# Designing a minibinder against a Spiroplasma cyclodiphosphate synthase

The starting design is a 66-residue helical minibinder that rests its second and third helices, and the loop between them, against 2-C-methyl-D-erythritol 2,4-cyclodiphosphate synthase from Spiroplasma. Every structure and every effect on binding described here comes from computation, not experiment.

Target (possibly one domain of the enzyme): MQYRVGFSKDTHNLIDGHNIKLGGIEIPSNKSVEAYSDGDILYHSLAEALFGSLGLEDLGQNYNSKNMTEGFDSFIIIFDALNHLNKKNYKISNVDILIELDSPKLGQYKNEIKQKLAKELTISLDQISVKATTTEGNFENIITCYCNLIIYKSEEK

Starting binder: QEEDRSEEERERELARRFLRQVETLEDEDPEVAEILRRVARKGVSPPVYEKMIDMVEDIRERRRRQ

Folding the sequences together gives this model.
Amino acid sequence: MQYRVGFSKDTHNLIDGHNIKLGGIEIPSNKSVEAYSDGDILYHSLAEALFGSLGLEDLGQNYNSKNMTEGFDSFIIIFDALNHLNKKNYKISNVDILIELDSPKLGQYKNEIKQKLAKELTISLDQISVKATTTEGNFENIITCYCNLIIYKSEEK
Amino acid sequence: QEEDRSEEERERELARRFLRQVETLEDEDPEVAEILRRVARKGVSPPVYEKMIDMVEDIRERRRRQ
Repeated sequence: MQYRVGFSKDTHNLIDGHNIKLGGIEIPSNKSVEAYSDGDILYHSLAEALFGSLGLEDLGQNYNSKNMTEGFDSFIIIFDALNHLNKKNYKISNVDILIELDSPKLGQYKNEIKQKLAKELTISLDQISVKATTTEGNFENIITCYCNLIIYKSEEK
Repeated sequence: QEEDRSEEERERELARRFLRQVETLEDEDPEVAEILRRVARKGVSPPVYEKMIDMVEDIRERRRRQ
């Protein structure tokens, strides 16, 4: 059985705003992610990890201001990544996500994010972890998302 | 001006083709169809329209094999 590892880190500034979007879930905040997209760094890092596990190029080649209108829904990137995965007959073994930010607190939302992602990725809840940590006050206007995952070749006759 | 009209016509053709393709997903993958329409409503370049059309075709190809 062939296994592949995907890894990504995505860092963005936090600016004044009204919410932070993570995995398609909108979280109330006085900050928002500074981005050309809709700012969903969870979707971006997840897609980067999936692309990396397949040996594909990073997202910037297609999902930039030349090709997308500002504020575009980042889920299209996840859909693209999953399509590549399926075409190569790979399945997700597990996904481990860590979100680093000082504010807002994500505790109330982590389970909802995890459930939504499990549905979208077609995996069970025990195959995904969504964790949060702080910068300990060192980077108050920075948000970072790390994603590590394993994929494996699905055997078909 | 003629160049601009030709490119506008090409973009309209891509948009029509995209909408037809997405409609083929309504019965099987209504959530995916809605997401793709939402992305297109925000506006995408012709290369991204082409990529989205290819994604729909790939999904249907996999469905036929099943």

The binder's Val32, Ile35, Leu36, Val39, Met52, Met55 and Ile59 cover a hydrophobic patch formed by the target's Phe75, Ile76 and Phe79. Binder residues 42 to 45 run along the target loop from Asn67 to Gly71, making backbone hydrogen bonds. The binder's Arg38, Lys51 and Asp58 form salt bridges with the target's Asp73, Asp80 and Lys87, respectively.

Each step makes substitutions in the incumbent, the best binder so far, and is judged against it.

## Step 1

How do V39M and G43T affect recognition of the target?

Prediction: Recognition suffers, and no reliable pose emerges. In the incumbent, Val39 rests on the target's Ile76, and Gly43 hydrogen-bonds through its backbone to the target's Thr69. Methionine may be too long, or threonine may strain a turn that suits glycine. Both substitutions are dropped.

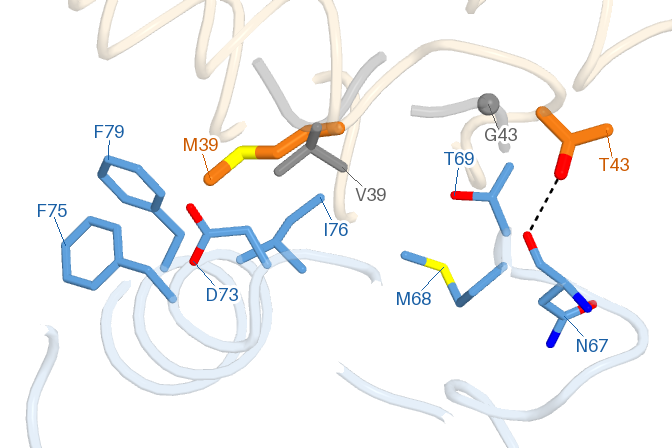
V39M and G43T near the target's Thr69 and Ile76, with old side chains gray, new ones orange and target residues blue. The close-ups each come from a single predicted structure, whose polar contacts are dashed; the text goes by what most predictions agree on, which may be fewer bonds.

## Step 2

Do L36E and V39G make the binder stick better?

Prediction: No, binding is worse, and the binder's placement becomes uncertain. The incumbent's Leu36 and Val39 cover the target's Phe79 and Ile76. Glutamate would put a charge against a hydrophobic surface, while glycine removes a side chain and tends to destabilize helices. Neither is kept.

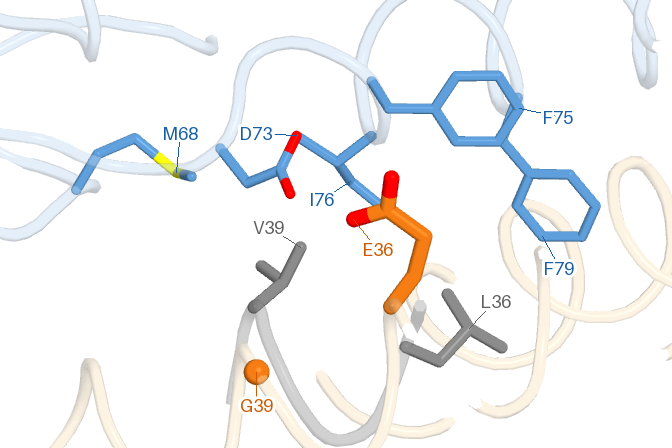
L36E and V39G, laid onto the earlier design's pose, near the target's Ile76 and Phe79.

## Step 3

Do I35R and I59Y raise, lower or preserve binding?

Prediction: They raise it. Like the isoleucine it replaces, Arg35 lies against the target's Phe75, but it also forms salt bridges with Asp73 and Glu120 and a hydrogen bond to Tyr43. These plausibly outweigh its closeness to the target's positive Lys21 and Lys116.

Tyr59 keeps its predecessor's contact with the target's Phe79. The binder's Val32 and Leu36 now reach Phe75, although Gly43 and Asp58 each lose a hydrogen bond. The credit cannot be divided, and both substitutions enter the incumbent.

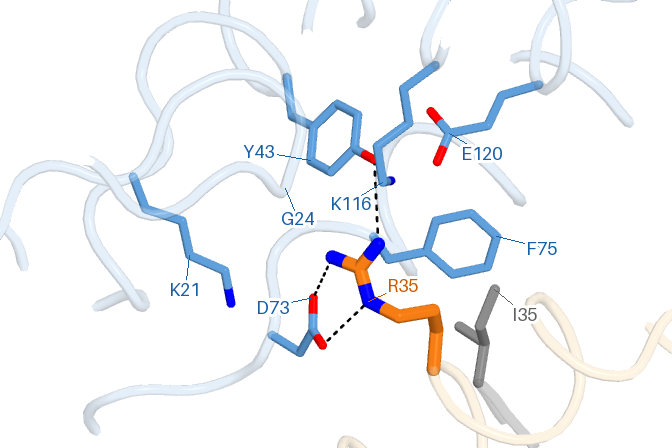
I35R among the target's Tyr43, Asp73, Phe75 and Glu120.

## Step 4

What do V39F and R62W do to recognition?

Prediction: Recognition suffers. Phe39 extends beyond the target's Ile76 to Met68 and Phe72, while Trp62 stays against the target's Asn86 but gives up arginine's hydrogen bond to Asn83. The binder's Val32 and Leu36 lose the target's Phe75, suggesting that the bulky ring at 39 displaces their helix. The incumbent stands.

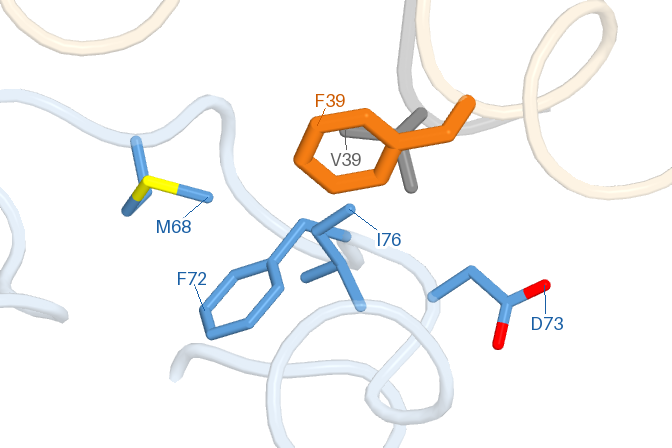
V39F beside the target's Met68, Phe72 and Ile76.

## Step 5

Does the binder hold on better with E31N and V56I?

Prediction: No, binding stays roughly where it was. Asn31 loses glutamate's salt bridge to the target's Lys116, but also its unfavorable proximity to Glu120, and these effects may cancel. Binder position 56 only grazes the target's Phe79 with either side chain. Neither substitution is retained.

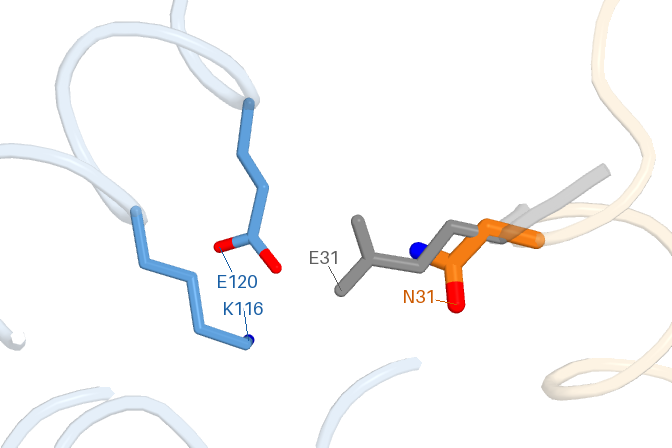
E31N near the target's Lys116 and Glu120.

## Step 6

Is binding raised, lowered or preserved by V39I and R62F?

Prediction: It is raised. Ile39 keeps the target's Ile76 and adds Asp73, so one extra carbon appears to fit. Phe62 forfeits the hydrogen bond to the target's Asn83 but lies across Asn86 and Thr122. The binder's Lys42 also settles against the target's Gly71 and Phe72. Closer packing may explain the gain, and both substitutions carry forward.

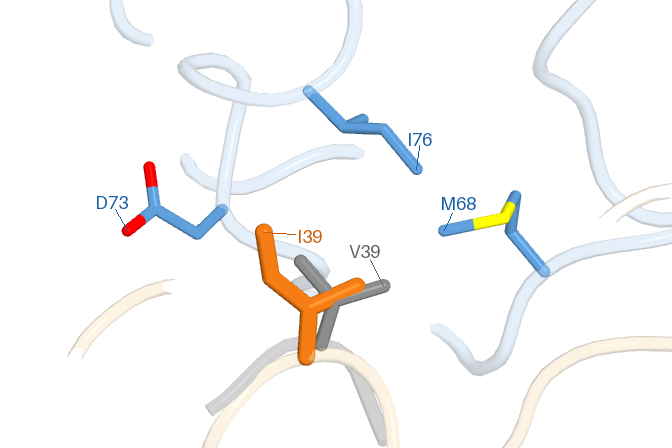
V39I beside the target's Met68, Asp73 and Ile76.

## Step 7

How does recognition respond to V44W and M52L?

Prediction: Recognition suffers badly, with no dependable pose. The incumbent's Val44 touches the target's Met68, and Met52 touches Ile76. Tryptophan may crowd the meeting of the two loops, or branched leucine may fail to fit where flexible methionine does. Both are discarded.

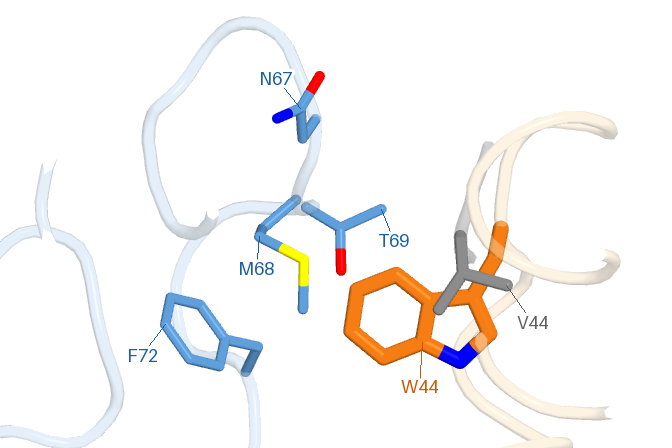
V44W by the target's Asn67, Met68, Thr69 and Phe72.

## Step 8

Do G43A and D58E tighten the binder's grip?

Prediction: No, binding is much worse, and the complex cannot be modelled with confidence. The incumbent's Gly43 bonds to the target's Thr69, while Asp58 touches Asn83 and pairs with Lys87. Glutamate keeps the charge but lengthens its reach. As in step 1, losing glycine may disturb the turn, though neither step isolates that effect. The incumbent stays.

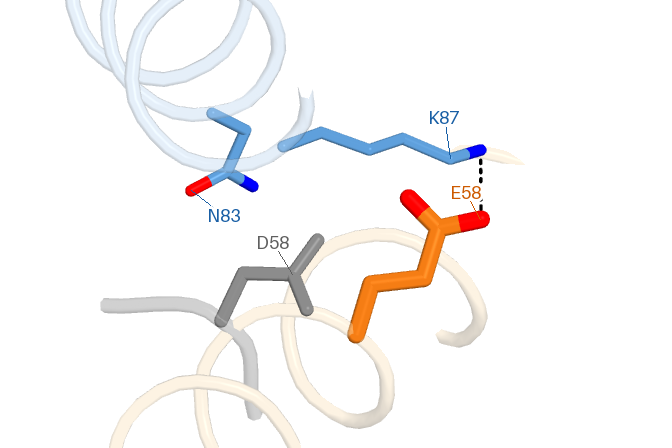
D58E beside the target's Asn83 and Lys87.

## Step 9

Do T24E and S45T raise, lower or preserve binding?

Prediction: They raise it. Position 24, in the binder's first helix, has no steady target contact before or after. Thr45 retains serine's packing and backbone hydrogen bond with the target's Asn67. The contacts do not explain the gain, but both substitutions join the incumbent.

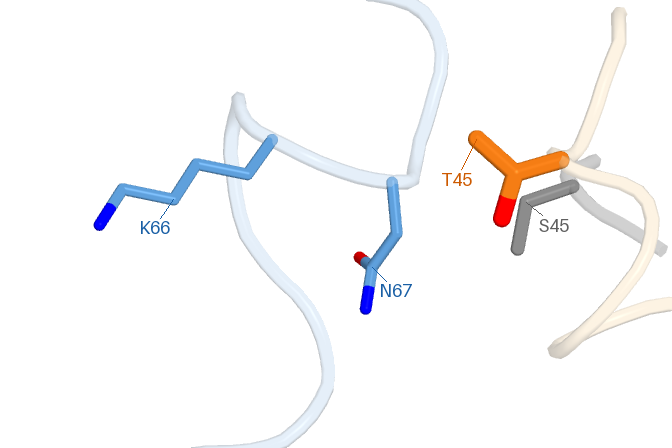
S45T beside the target's Lys66 and Asn67.

## Step 10

What effect do I39R and K51M have on recognition?

Prediction: Recognition suffers severely, and no trustworthy pose is found. Arginine replaces the compact Ile39 that sits against the target's Asp73 and Ile76, and may be too long and polar for that space. Methionine cannot reproduce the salt bridge from Lys51 to the target's Asp80. Neither is adopted.

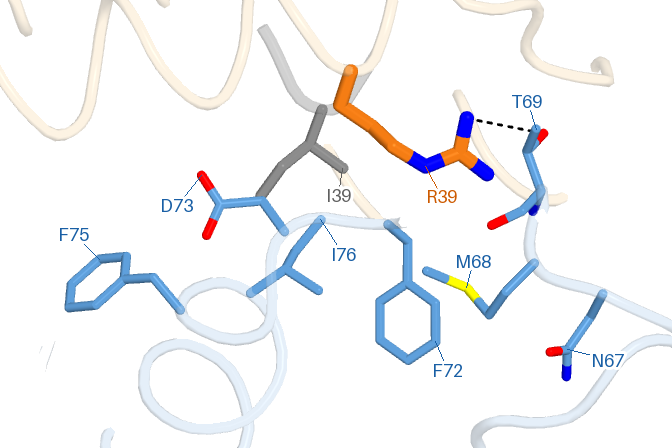
I39R near the target's Asp73, Phe75 and Ile76.

## Step 11

Do Y59E and F62Y help the binder stick?

Prediction: No, binding is about the same. Glu59 still touches the target's Phe79, presumably through its carbon stem, so a ring seems dispensable there. Tyr62, like phenylalanine, lies on the target's Asn86. The binder's Val56 gains contact with Phe79, while its Glu31 loses a salt bridge to the target's Lys119. The incumbent is unchanged.

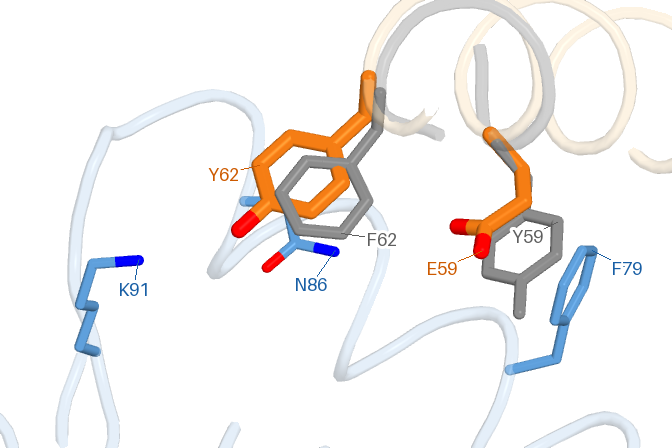
Y59E and F62Y near the target's Phe79 and Asn86.

## Step 12

Is binding raised, lowered or preserved by L36A and F62M?

Prediction: It is lowered sharply, leaving the pose unresolved. The incumbent's Leu36 spans the target's Phe75 and Phe79, which alanine is probably too short to do. Methionine removes the flat ring that lies on the target's Asn86. Either loss could matter, and both substitutions are rejected.

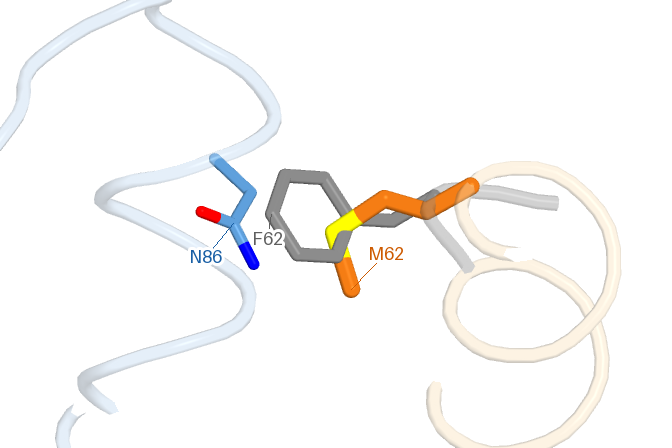
F62M beside the target's Asn86.

## Step 13

How well is the target recognized after Y59Q and F62Q?

Prediction: Recognition is far poorer. Yet Gln59 still touches the target's Phe79, and Gln62 keeps Asn86 and adds a hydrogen bond to its backbone. Elsewhere, the binder's Lys42 and Glu31 lose their respective packing on the target's Thr69 and salt bridge to Lys119. Since step 11 tolerates a polar residue at 59, losing the ring at 62 is the likelier cause. Neither substitution is kept.

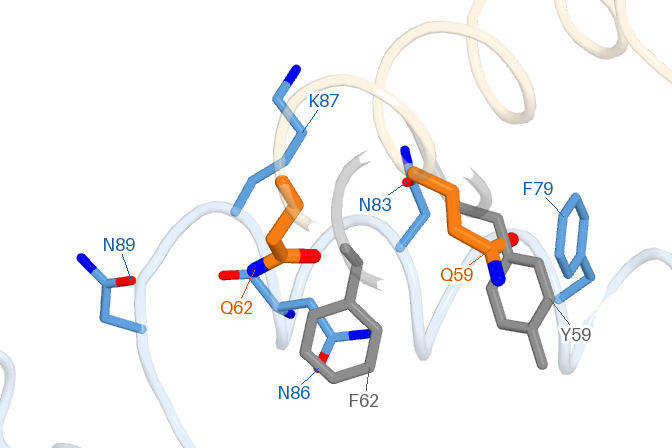
Y59Q and F62Q near the target's Phe79, Asn83 and Asn86.

## Step 14

Do E24L and F62W make the binder stick better?

Prediction: Yes, binding improves. Leu24, like glutamate, makes no lasting target contact. In this incumbent Phe62 touches only the target's Asn86, whereas Trp62 also reaches Thr122. The broader ring is a plausible source of the gain, which would point to Phe39 as the problem in step 4, though an indirect effect of Leu24 remains possible. Both substitutions carry forward.

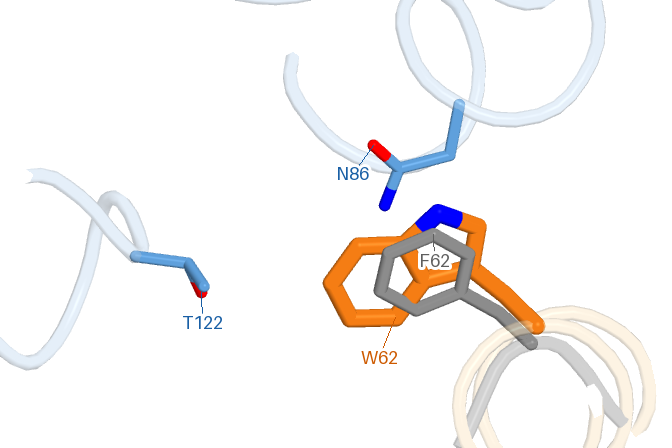
F62W beside the target's Asn86 and Thr122.

## Step 15

Do K51L and M55L raise, lower or preserve binding?

Prediction: They lower it. Leu51 trades lysine's salt bridge to the target's Asp80 for packing on Asn62 and Tyr63. Leu55 keeps methionine's contacts with the target's Phe79, Asp80 and Asn83. The lost charge pair is the most visible explanation, although leucine's shape at 55 could also contribute. The incumbent holds.

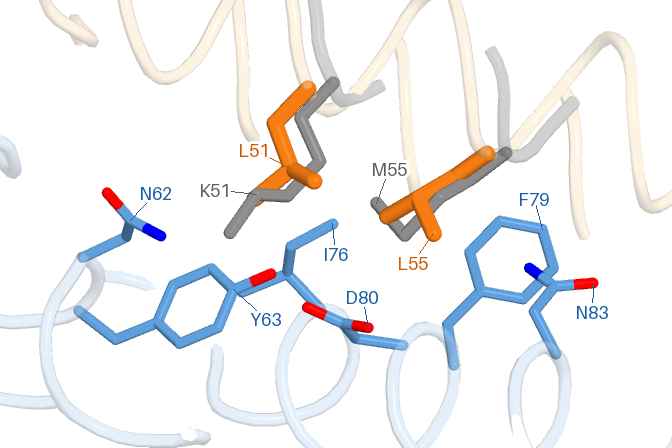
K51L and M55L near the target's Tyr63, Phe79 and Asp80.

## Step 16

What happens to recognition with K42H and M55L?

Prediction: Recognition suffers greatly. Lys42 makes a backbone hydrogen bond to the target's Thr69 and lies along Thr69, Gly71 and Phe72, whereas His42 merely brushes Gly71. The binder's Gly43 loses its backbone-to-backbone bond with Thr69, and Val44 leaves the target's Met68, suggesting that the loops peel apart. Leu55 also stops packing against the target's Asn83. Both substitutions are dropped.

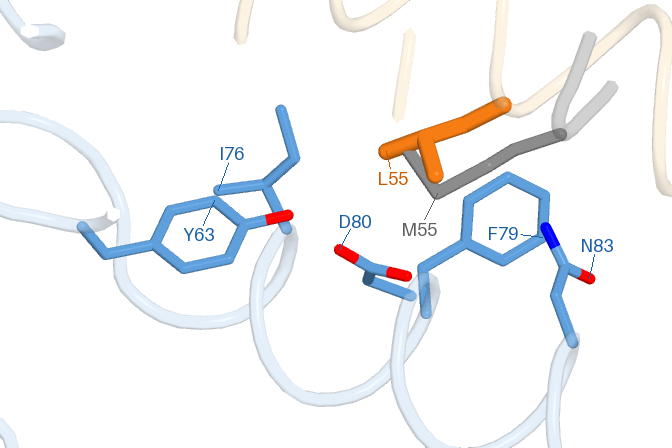
M55L near the target's Phe79, Asp80 and Asn83.

## What the predictions favor

The best design is the incumbent from step 14, carrying T24L, I35R, V39I, S45T, I59Y and R62W. It is predicted to bind far better than the starting design, with a confidently modelled interface.

Final binder: QEEDRSEEERERELARRFLRQVELLEDEDPEVAERLRRIARKGVTPPVYEKMIDMVEDYREWRRRQ

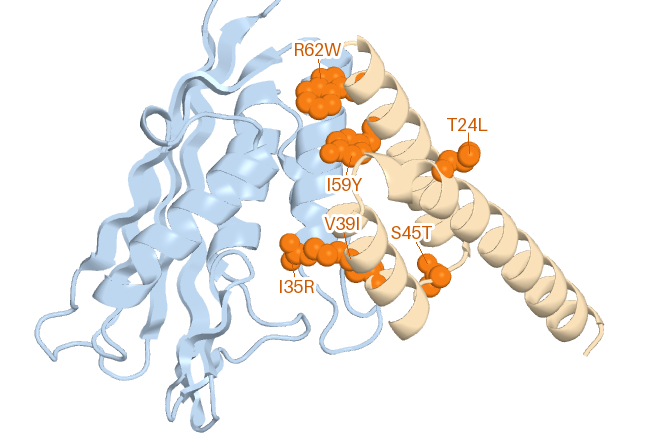
The final complex, with the target pale blue, the binder pale orange and side chains that differ from the start as orange spheres.

Because the substitutions come in pairs, preferences at single positions are inferences. The predictions favor hydrophobic cover for the target's Phe75, Ile76 and Phe79, supplied by the binder's Val32, Leu36, Ile39, Met52 and Met55. Position 39 appears to need a compact, branched side chain. Position 59 is more tolerant, accepting tyrosine or glutamate.

Around that patch, they favor the binder's Arg35 reaching the target's Asp73 and Glu120, Lys51 pairing with Asp80, and Asp58 pairing with Lys87. Binder position 62 does best with an aromatic ring, especially tryptophan, over the target's Asn86 and Thr122. Along the target's Asn67 to Phe72 loop, they favor the binder's long Lys42, Gly43, a small Val44 and Thr45.

The changes to avoid, on these predictions, are shrinking or charging Leu36, placing glycine or a long or bulky side chain at 39, removing the charge at 51 or the ring at 62, and adding bulk at 43 or 44.